The target was the predicted nucleic acid-binding protein with a PIN domain from Dyadobacter.

Target sequence: MTLTNAFLDSNIIIYLVDTHCEKSEIAGRLVGYGYRINAQVLVEIGNVCKKKLKWSKLEIWELWYQLMTDCVVTDITETTIADAIYLTEKYDFQLFDAIIVSGALEAGCSVLYSEDMHHQLVVEEQLTIINPFLTC

Starting nanobody sequence: QVQLVESGGGLVQAGGSLRLSCAASGSISGASAMGWYRQAPGKQRELVAAIYDPGVLNYADSVKGRFTISRDNAKNTVYLQMNSLKPGDTAVYYCNLERKEGKEFVDYWGQGTQVTVSS

Computed backbone of the complex, before any changes:
Amino acid sequence: MTLTNAFLDSNIIIYLVDTHCEKSEIAGRLVGYGYRINAQVLVEIGNVCKKKLKWSKLEIWELWYQLMTDCVVTDITETTIADAIYLTEKYDFQLFDAIIVSGALEAGCSVLYSEDMHHQLVVEEQLTIINPFLTC
Amino acid sequence: QVQLVESGGGLVQAGGSLRLSCAASGSISGASAMGWYRQAPGKQRELVAAIYDPGVLNYADSVKGRFTISRDNAKNTVYLQMNSLKPGDTAVYYCNLERKEGKEFVDYWGQGTQVTVSS
């Protein structure tokens, strides 16, 4: 039996573009398990690849295409945003992080894989934030 | 092709302990999940404890605080330490390993080991 619903943050997935570290191997496996992401994750990845890595539009599209094929892309709605505002107030999340957390909660996920949030924080008695690189 | 062999089952008095082992014929470091299920007579098989790659642990509510799952990648072995055993823990315990092979997830099962807890 596979892990139930898990959600991937952009800061995990970005390691796919680094082929020389243990983190890239872990990220590759997690993407290959077909977990959930949303459009915010895709936008954040695209922005990093464009601005920091200087990727072309074609290179970004190819990565987006692979992610949309390998992962389940979930919606961002007005409810997602409203819940994200509540989460920023309750948990002091940064705005974009709150959108990711809100999306994971709405998708019914029990785990959110993220490197930059508080490892093992339990959100709304449902979602546990896990840094997958610390469980090695 | 992975073969799983459980050991460590047996008869134990309530309050006692047992340690189950599951030896795999191949590397377990690439498994997407591995764990222990149990089935009591007349009941459906239920998850007891699991390790999900890269190391997320999950326990059934009925065993939390009493059972501990662990693995030894060098020995390709998964363990279930069962403490404070109760008659309700009586079941056949099955080792499970899940691996992604191509585009599909494949489950491998052991033959099972009987655990009997007497009052």

All structures, and all gains or losses in binding, were computed rather than measured.

## Variant 1: N96→T

The binder's N96, in CDR3, only grazed the target's M1. N96→T probably made a much better binder and was carried forward. The pose shifted, and the binder's T96, A33 and Y37 all settled against target L3, while its Y52 moved from target T2 and L3 to V111. Threonine's methyl group may have suited the leucine better than a polar amide did.

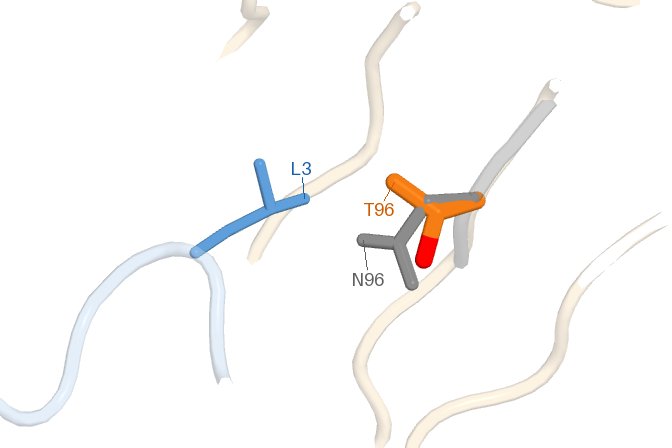
N96→T near target L3, with the old binder laid onto the new pose, the old side chain gray, the new one orange and the target blue. Only one of the repeated predictions is pictured each time, with dashes for its possible hydrogen bonds; the discussion ignores those that don't recur across predictions.

## Variant 2: Y59→D

The binder's Y59, in CDR2, had no lasting target contact. Predicted affinity with Y59→D fell far below that of the best design so far. D59 found no partner either, and the binder's Y52 and P54 lost packing, suggesting an indirect disturbance of CDR2.

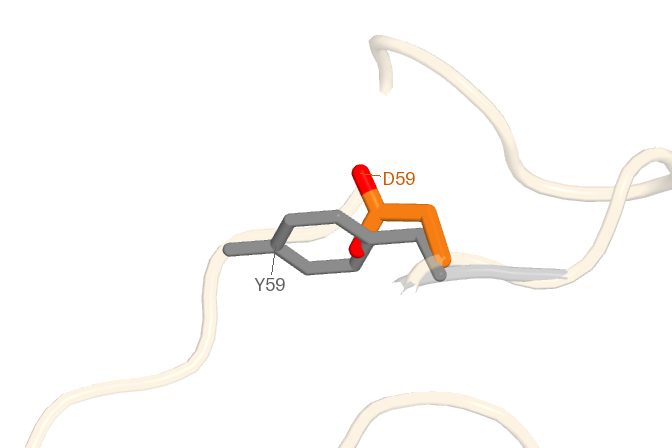
Y59→D, with no target residue near enough to draw.

## Variant 3: Y52→T

In CDR2, the binder's Y52 lay against target T4, V111, Y113 and I130. In the model, Y52→T rendered the binder far less sticky. No reliable pose emerged; threonine was probably too short to span the surface the ring had covered.

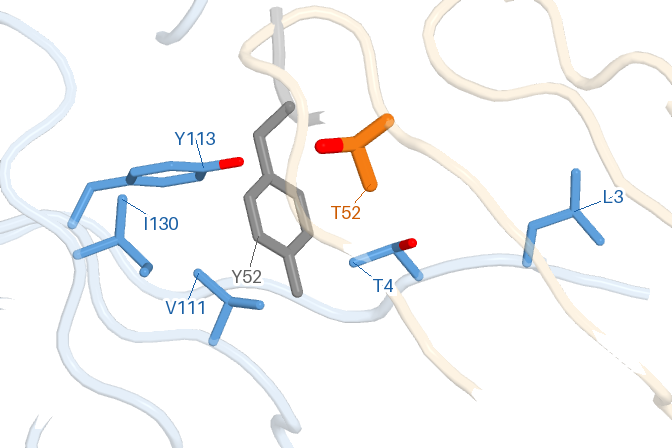
Y52→T with target L3, T4, V111, Y113 and I130.

## Variant 4: N58→Q

The binder's N58, in CDR2, rested on target I130. N58→Q probably made a much worse binder. Q58 merely brushed target L3, so in these surroundings the longer amide apparently found nothing to replace the I130 contact.

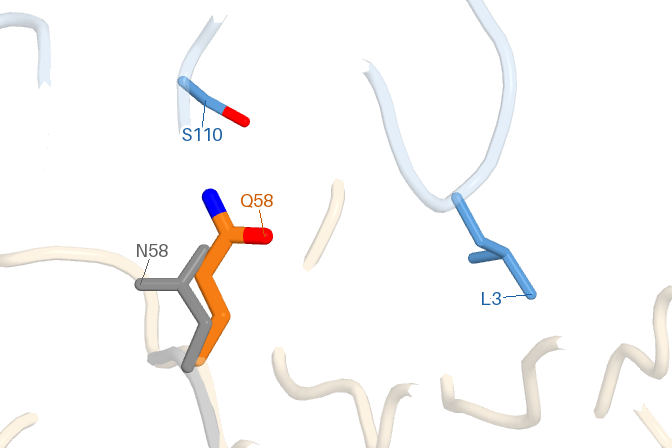
N58→Q with target L3 and S110.

## Variant 5: A33→V

The binder's A33, in CDR1, touched target L3. The affinity computed for A33→V trailed that of the best design so far by a wide margin. The binding position became uncertain, perhaps because branched valine needed more room than the leucine left.

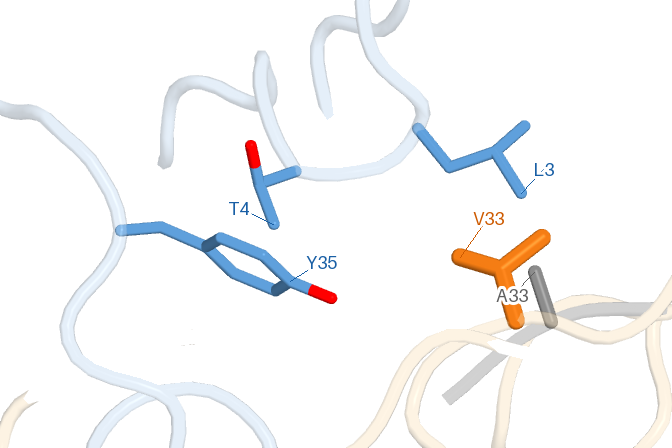
A33→V with target L3, T4 and Y35.

## Variant 6: K100→D

In CDR3, the binder's K100 leaned on target Y33 and hydrogen-bonded to its backbone. K100→D left the modelled binder much less sticky, with no dependable pose. Aspartate lacks lysine's reach and hydrogen-bond donor, and either could have mattered.

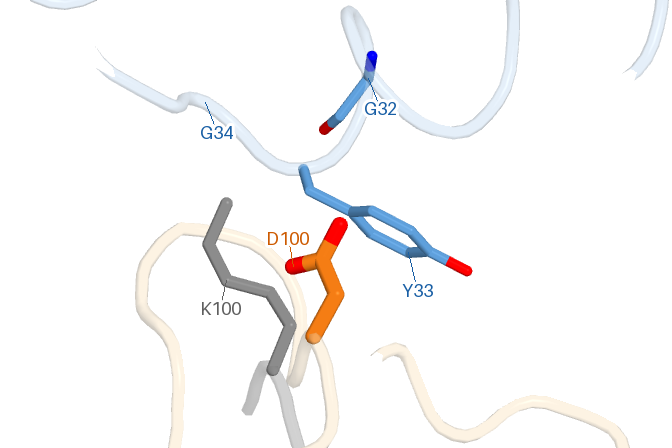
K100→D with target G32, Y33 and G34.

## Variant 7: D53→F

The binder's D53, in CDR2, formed a salt bridge with target R29 and both touched and hydrogen-bonded to Y33. D53→F likely gave a far poorer binder. The ring lay against target I26, R29, L30 and Y33, but this broader packing seemingly could not repay the lost polar bonds.

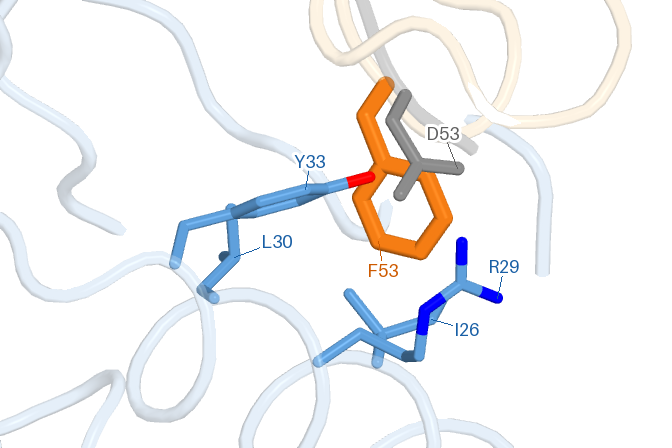
D53→F with target I26, R29, L30 and Y33.

## Variant 8: Y52→R

Y52→R replaced the binder ring that covered target T4, V111, Y113 and I130. Expected affinity lagged far behind that of the best design so far. No convincing pose appeared; a flexible, charged side chain probably suited this largely nonpolar patch poorly.

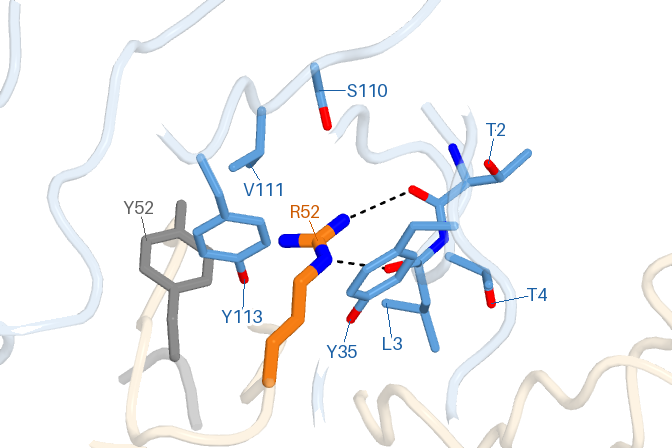
Y52→R with target residues including L3, T4, V111 and Y113.

## Variant 9: Y52→Q

Y52→Q put a neutral amide in place of the same binder ring. It rendered the binder far less sticky in the prediction, and the pose was unresolved. Together, the threonine, arginine and glutamine results suggested a need for the flat aromatic surface.

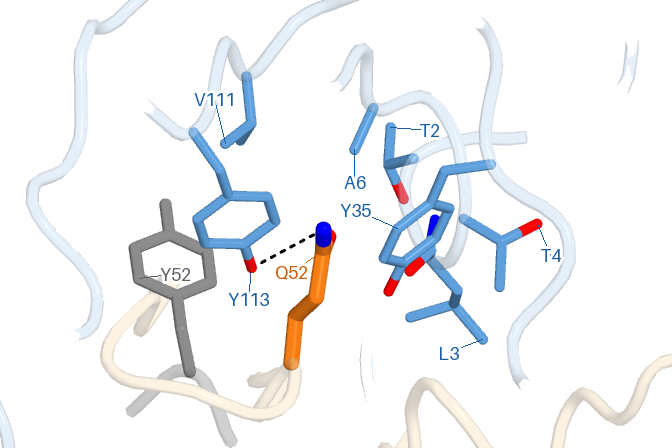
Y52→Q with target residues including L3, T4, V111 and Y113.

## Variant 10: G55→D, L57→I, K100→R

In the binder's CDR2, G55 skimmed target T135 and the L57 backbone hydrogen-bonded to target Q120; in CDR3, K100 held target Y33. Together, G55→D, L57→I and K100→R probably made a much worse binder. Without a trustworthy pose or separate tests, no single edit could be blamed.

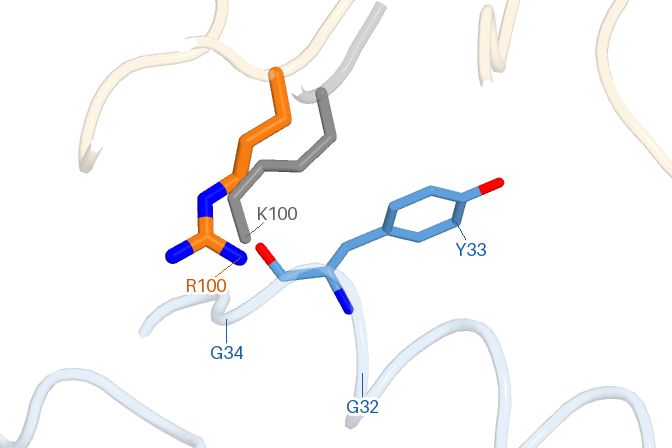
K100→R laid onto the earlier pose, with target G32, Y33 and G34.

## Variant 11: A33→G, G35→T, T96→S

The binder's A33 and T96 sat against target L3, which its CDR1 residue G35 only grazed. With A33→G, G35→T and T96→S, predicted affinity dropped far below that of the best design so far. The pose was uncertain. Trimming two side chains while enlarging another may have spoiled the fit around the leucine.

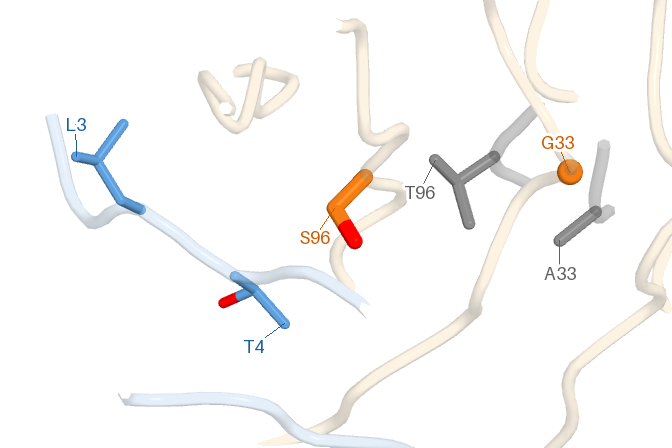
A33→G and T96→S with target L3 and T4.

## Variant 12: A31→T

The binder's A31, in CDR1, scarcely reached target Y33. In the model, A31→T made the binder much less sticky. No reliable pose remained, and so faint a contact did not explain the loss.

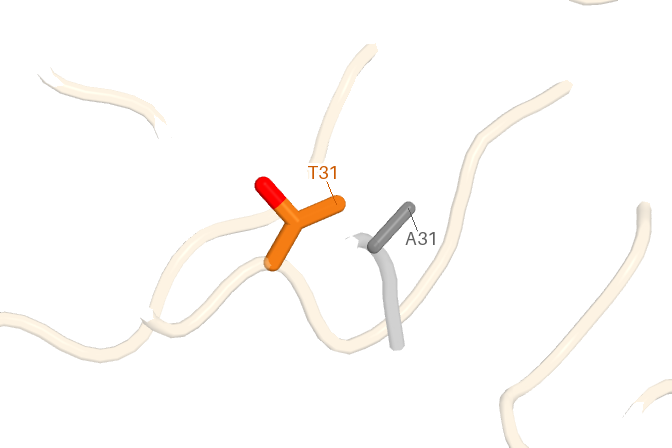
A31→T, with no target residue near enough to draw.

## Variant 13: S32→I, P54→I, Y59→D

The binder's S32, in CDR1, touched target Y33; in CDR2, P54 touched target I26 and T135, while Y59 had no steady partner. S32→I, P54→I and Y59→D together probably made a better binder, and all were carried forward.

I32 packed against target T4 and Y33, and I54 against target I26, L30 and P132. The binder's D59, N58 and K64 hydrogen-bonded to target Q120, while its L57 lost that bond. Added nonpolar packing and the rearranged bonds may both have helped, though no edit could be credited alone. Y59→D had been unfavorable by itself, so its effect probably depended on its companions.

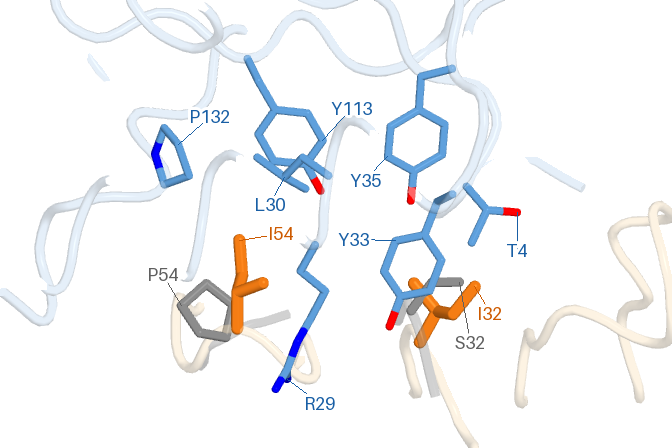
P54→I and S32→I with target residues including T4, L30, Y33 and P132.

## Variant 14: N58→Q

The binder's N58 now hydrogen-bonded to target Q120 as well as resting on I130. The predicted affinity conferred by N58→Q exceeded that of the best design so far, and the edit was kept. Q58 retained target I130 and hydrogen-bonded to T128, although the binder's K64 let go of Q120. This same edit had hurt in variant 4; the intervening changes plausibly placed the longer amide within reach of a partner.

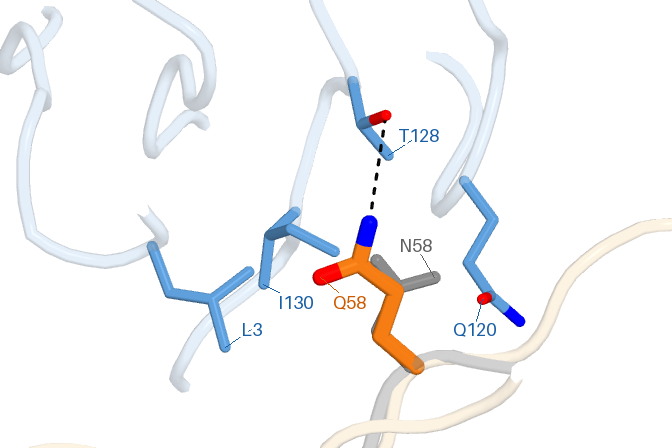
N58→Q with target L3, Q120, T128 and I130.

## Variant 15: G55→A

The binder's G55 made only glancing contact with target T135. G55→A rendered the modelled binder far less sticky, with no settled pose. Glycine permits backbone angles that other residues resist, and CDR2 may have needed that freedom, which would also fit variant 10.

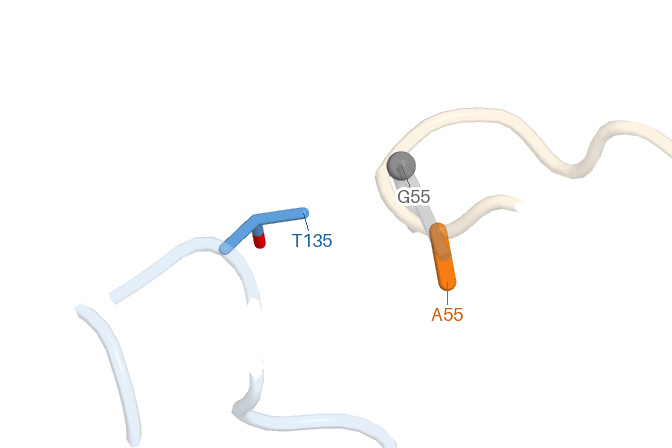
G55→A laid onto the earlier pose, with target T135.

## Variant 16: E98→R

In CDR3, the binder's E98 lay against target T2 and L3, hydrogen-bonding to the L3 and T4 backbone and the T4 side chain. E98→R probably made a much worse binder. No credible pose emerged. Exchanging a hydrogen-bond acceptor for a bulkier, positive donor likely dismantled this network.

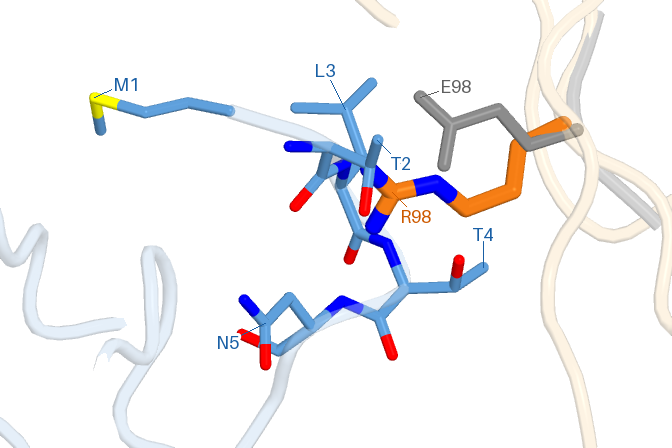
E98→R with target M1, T2, L3, T4 and N5.

## Variant 17: D59→L

The binder's D59 hydrogen-bonded to target Q120 through both backbone and side chain. Computed affinity with D59→L fell far short of that of the best design so far. L59 kept no steady contact. Leucine's side chain cannot hydrogen-bond, and losing that link may have released the backbone too.

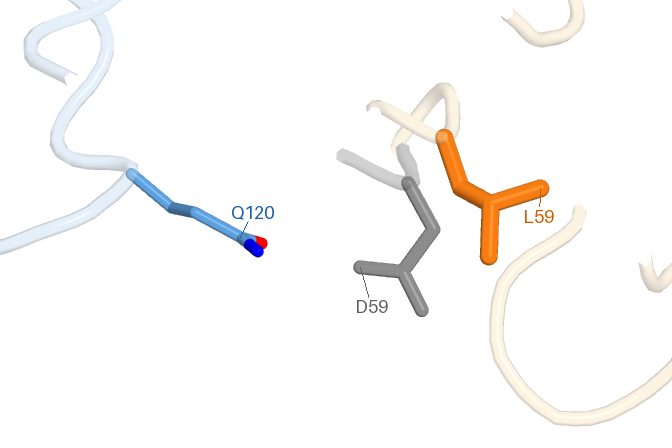
D59→L with target Q120.

## What the predictions favored

The best design overall was variant 14, carrying S32→I, P54→I, N58→Q, Y59→D and N96→T. It had a confidently modelled interface and was predicted to bind far better than the starting nanobody.

Final sequence: QVQLVESGGGLVQAGGSLRLSCAASGSISGAIAMGWYRQAPGKQRELVAAIYDIGVLQDADSVKGRFTISRDNAKNTVYLQMNSLKPGDTAVYYCTLERKEGKEFVDYWGQGTQVTVSS

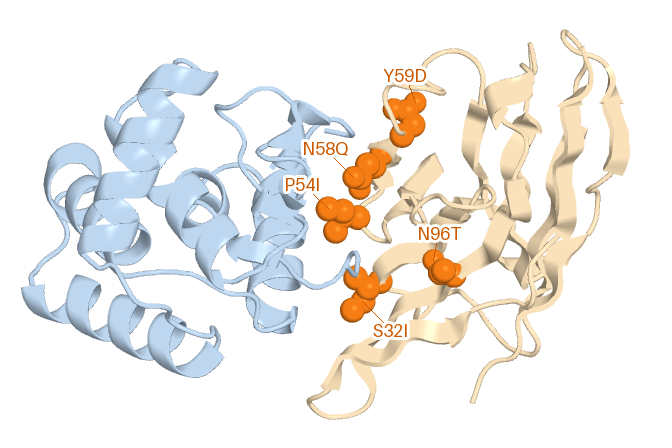
The final complex, with the target pale blue, the binder pale orange and side chains changed from the start as orange spheres.

The predictions favored a close fit around target L3, supplied in the end by the binder's A33, L47, A50 and Y52. They preferred alanine at binder position 33, tyrosine at 52 and threonine at 96, although T96 was no longer among the final contacts. Isoleucines at 32 and 54, tested only as part of a group, provided nonpolar packing along the target helix bearing I26, L30 and Y33.

Around this packing, they favored well-matched polar groups on the binder: D53 for target R29 and Y33, E98 for the target's N-terminal stretch, and K100 for the target's Y33 backbone. Binder Q58 and D59, facing target T128 and Q120, were favored only in designs that also held both isoleucines.

The predictions argued against enlarging binder A31, A33 or G55, removing the ring at 52, reversing the charge at 98 or 100, and trading the bonded aspartates at 53 or 59 for hydrophobic side chains.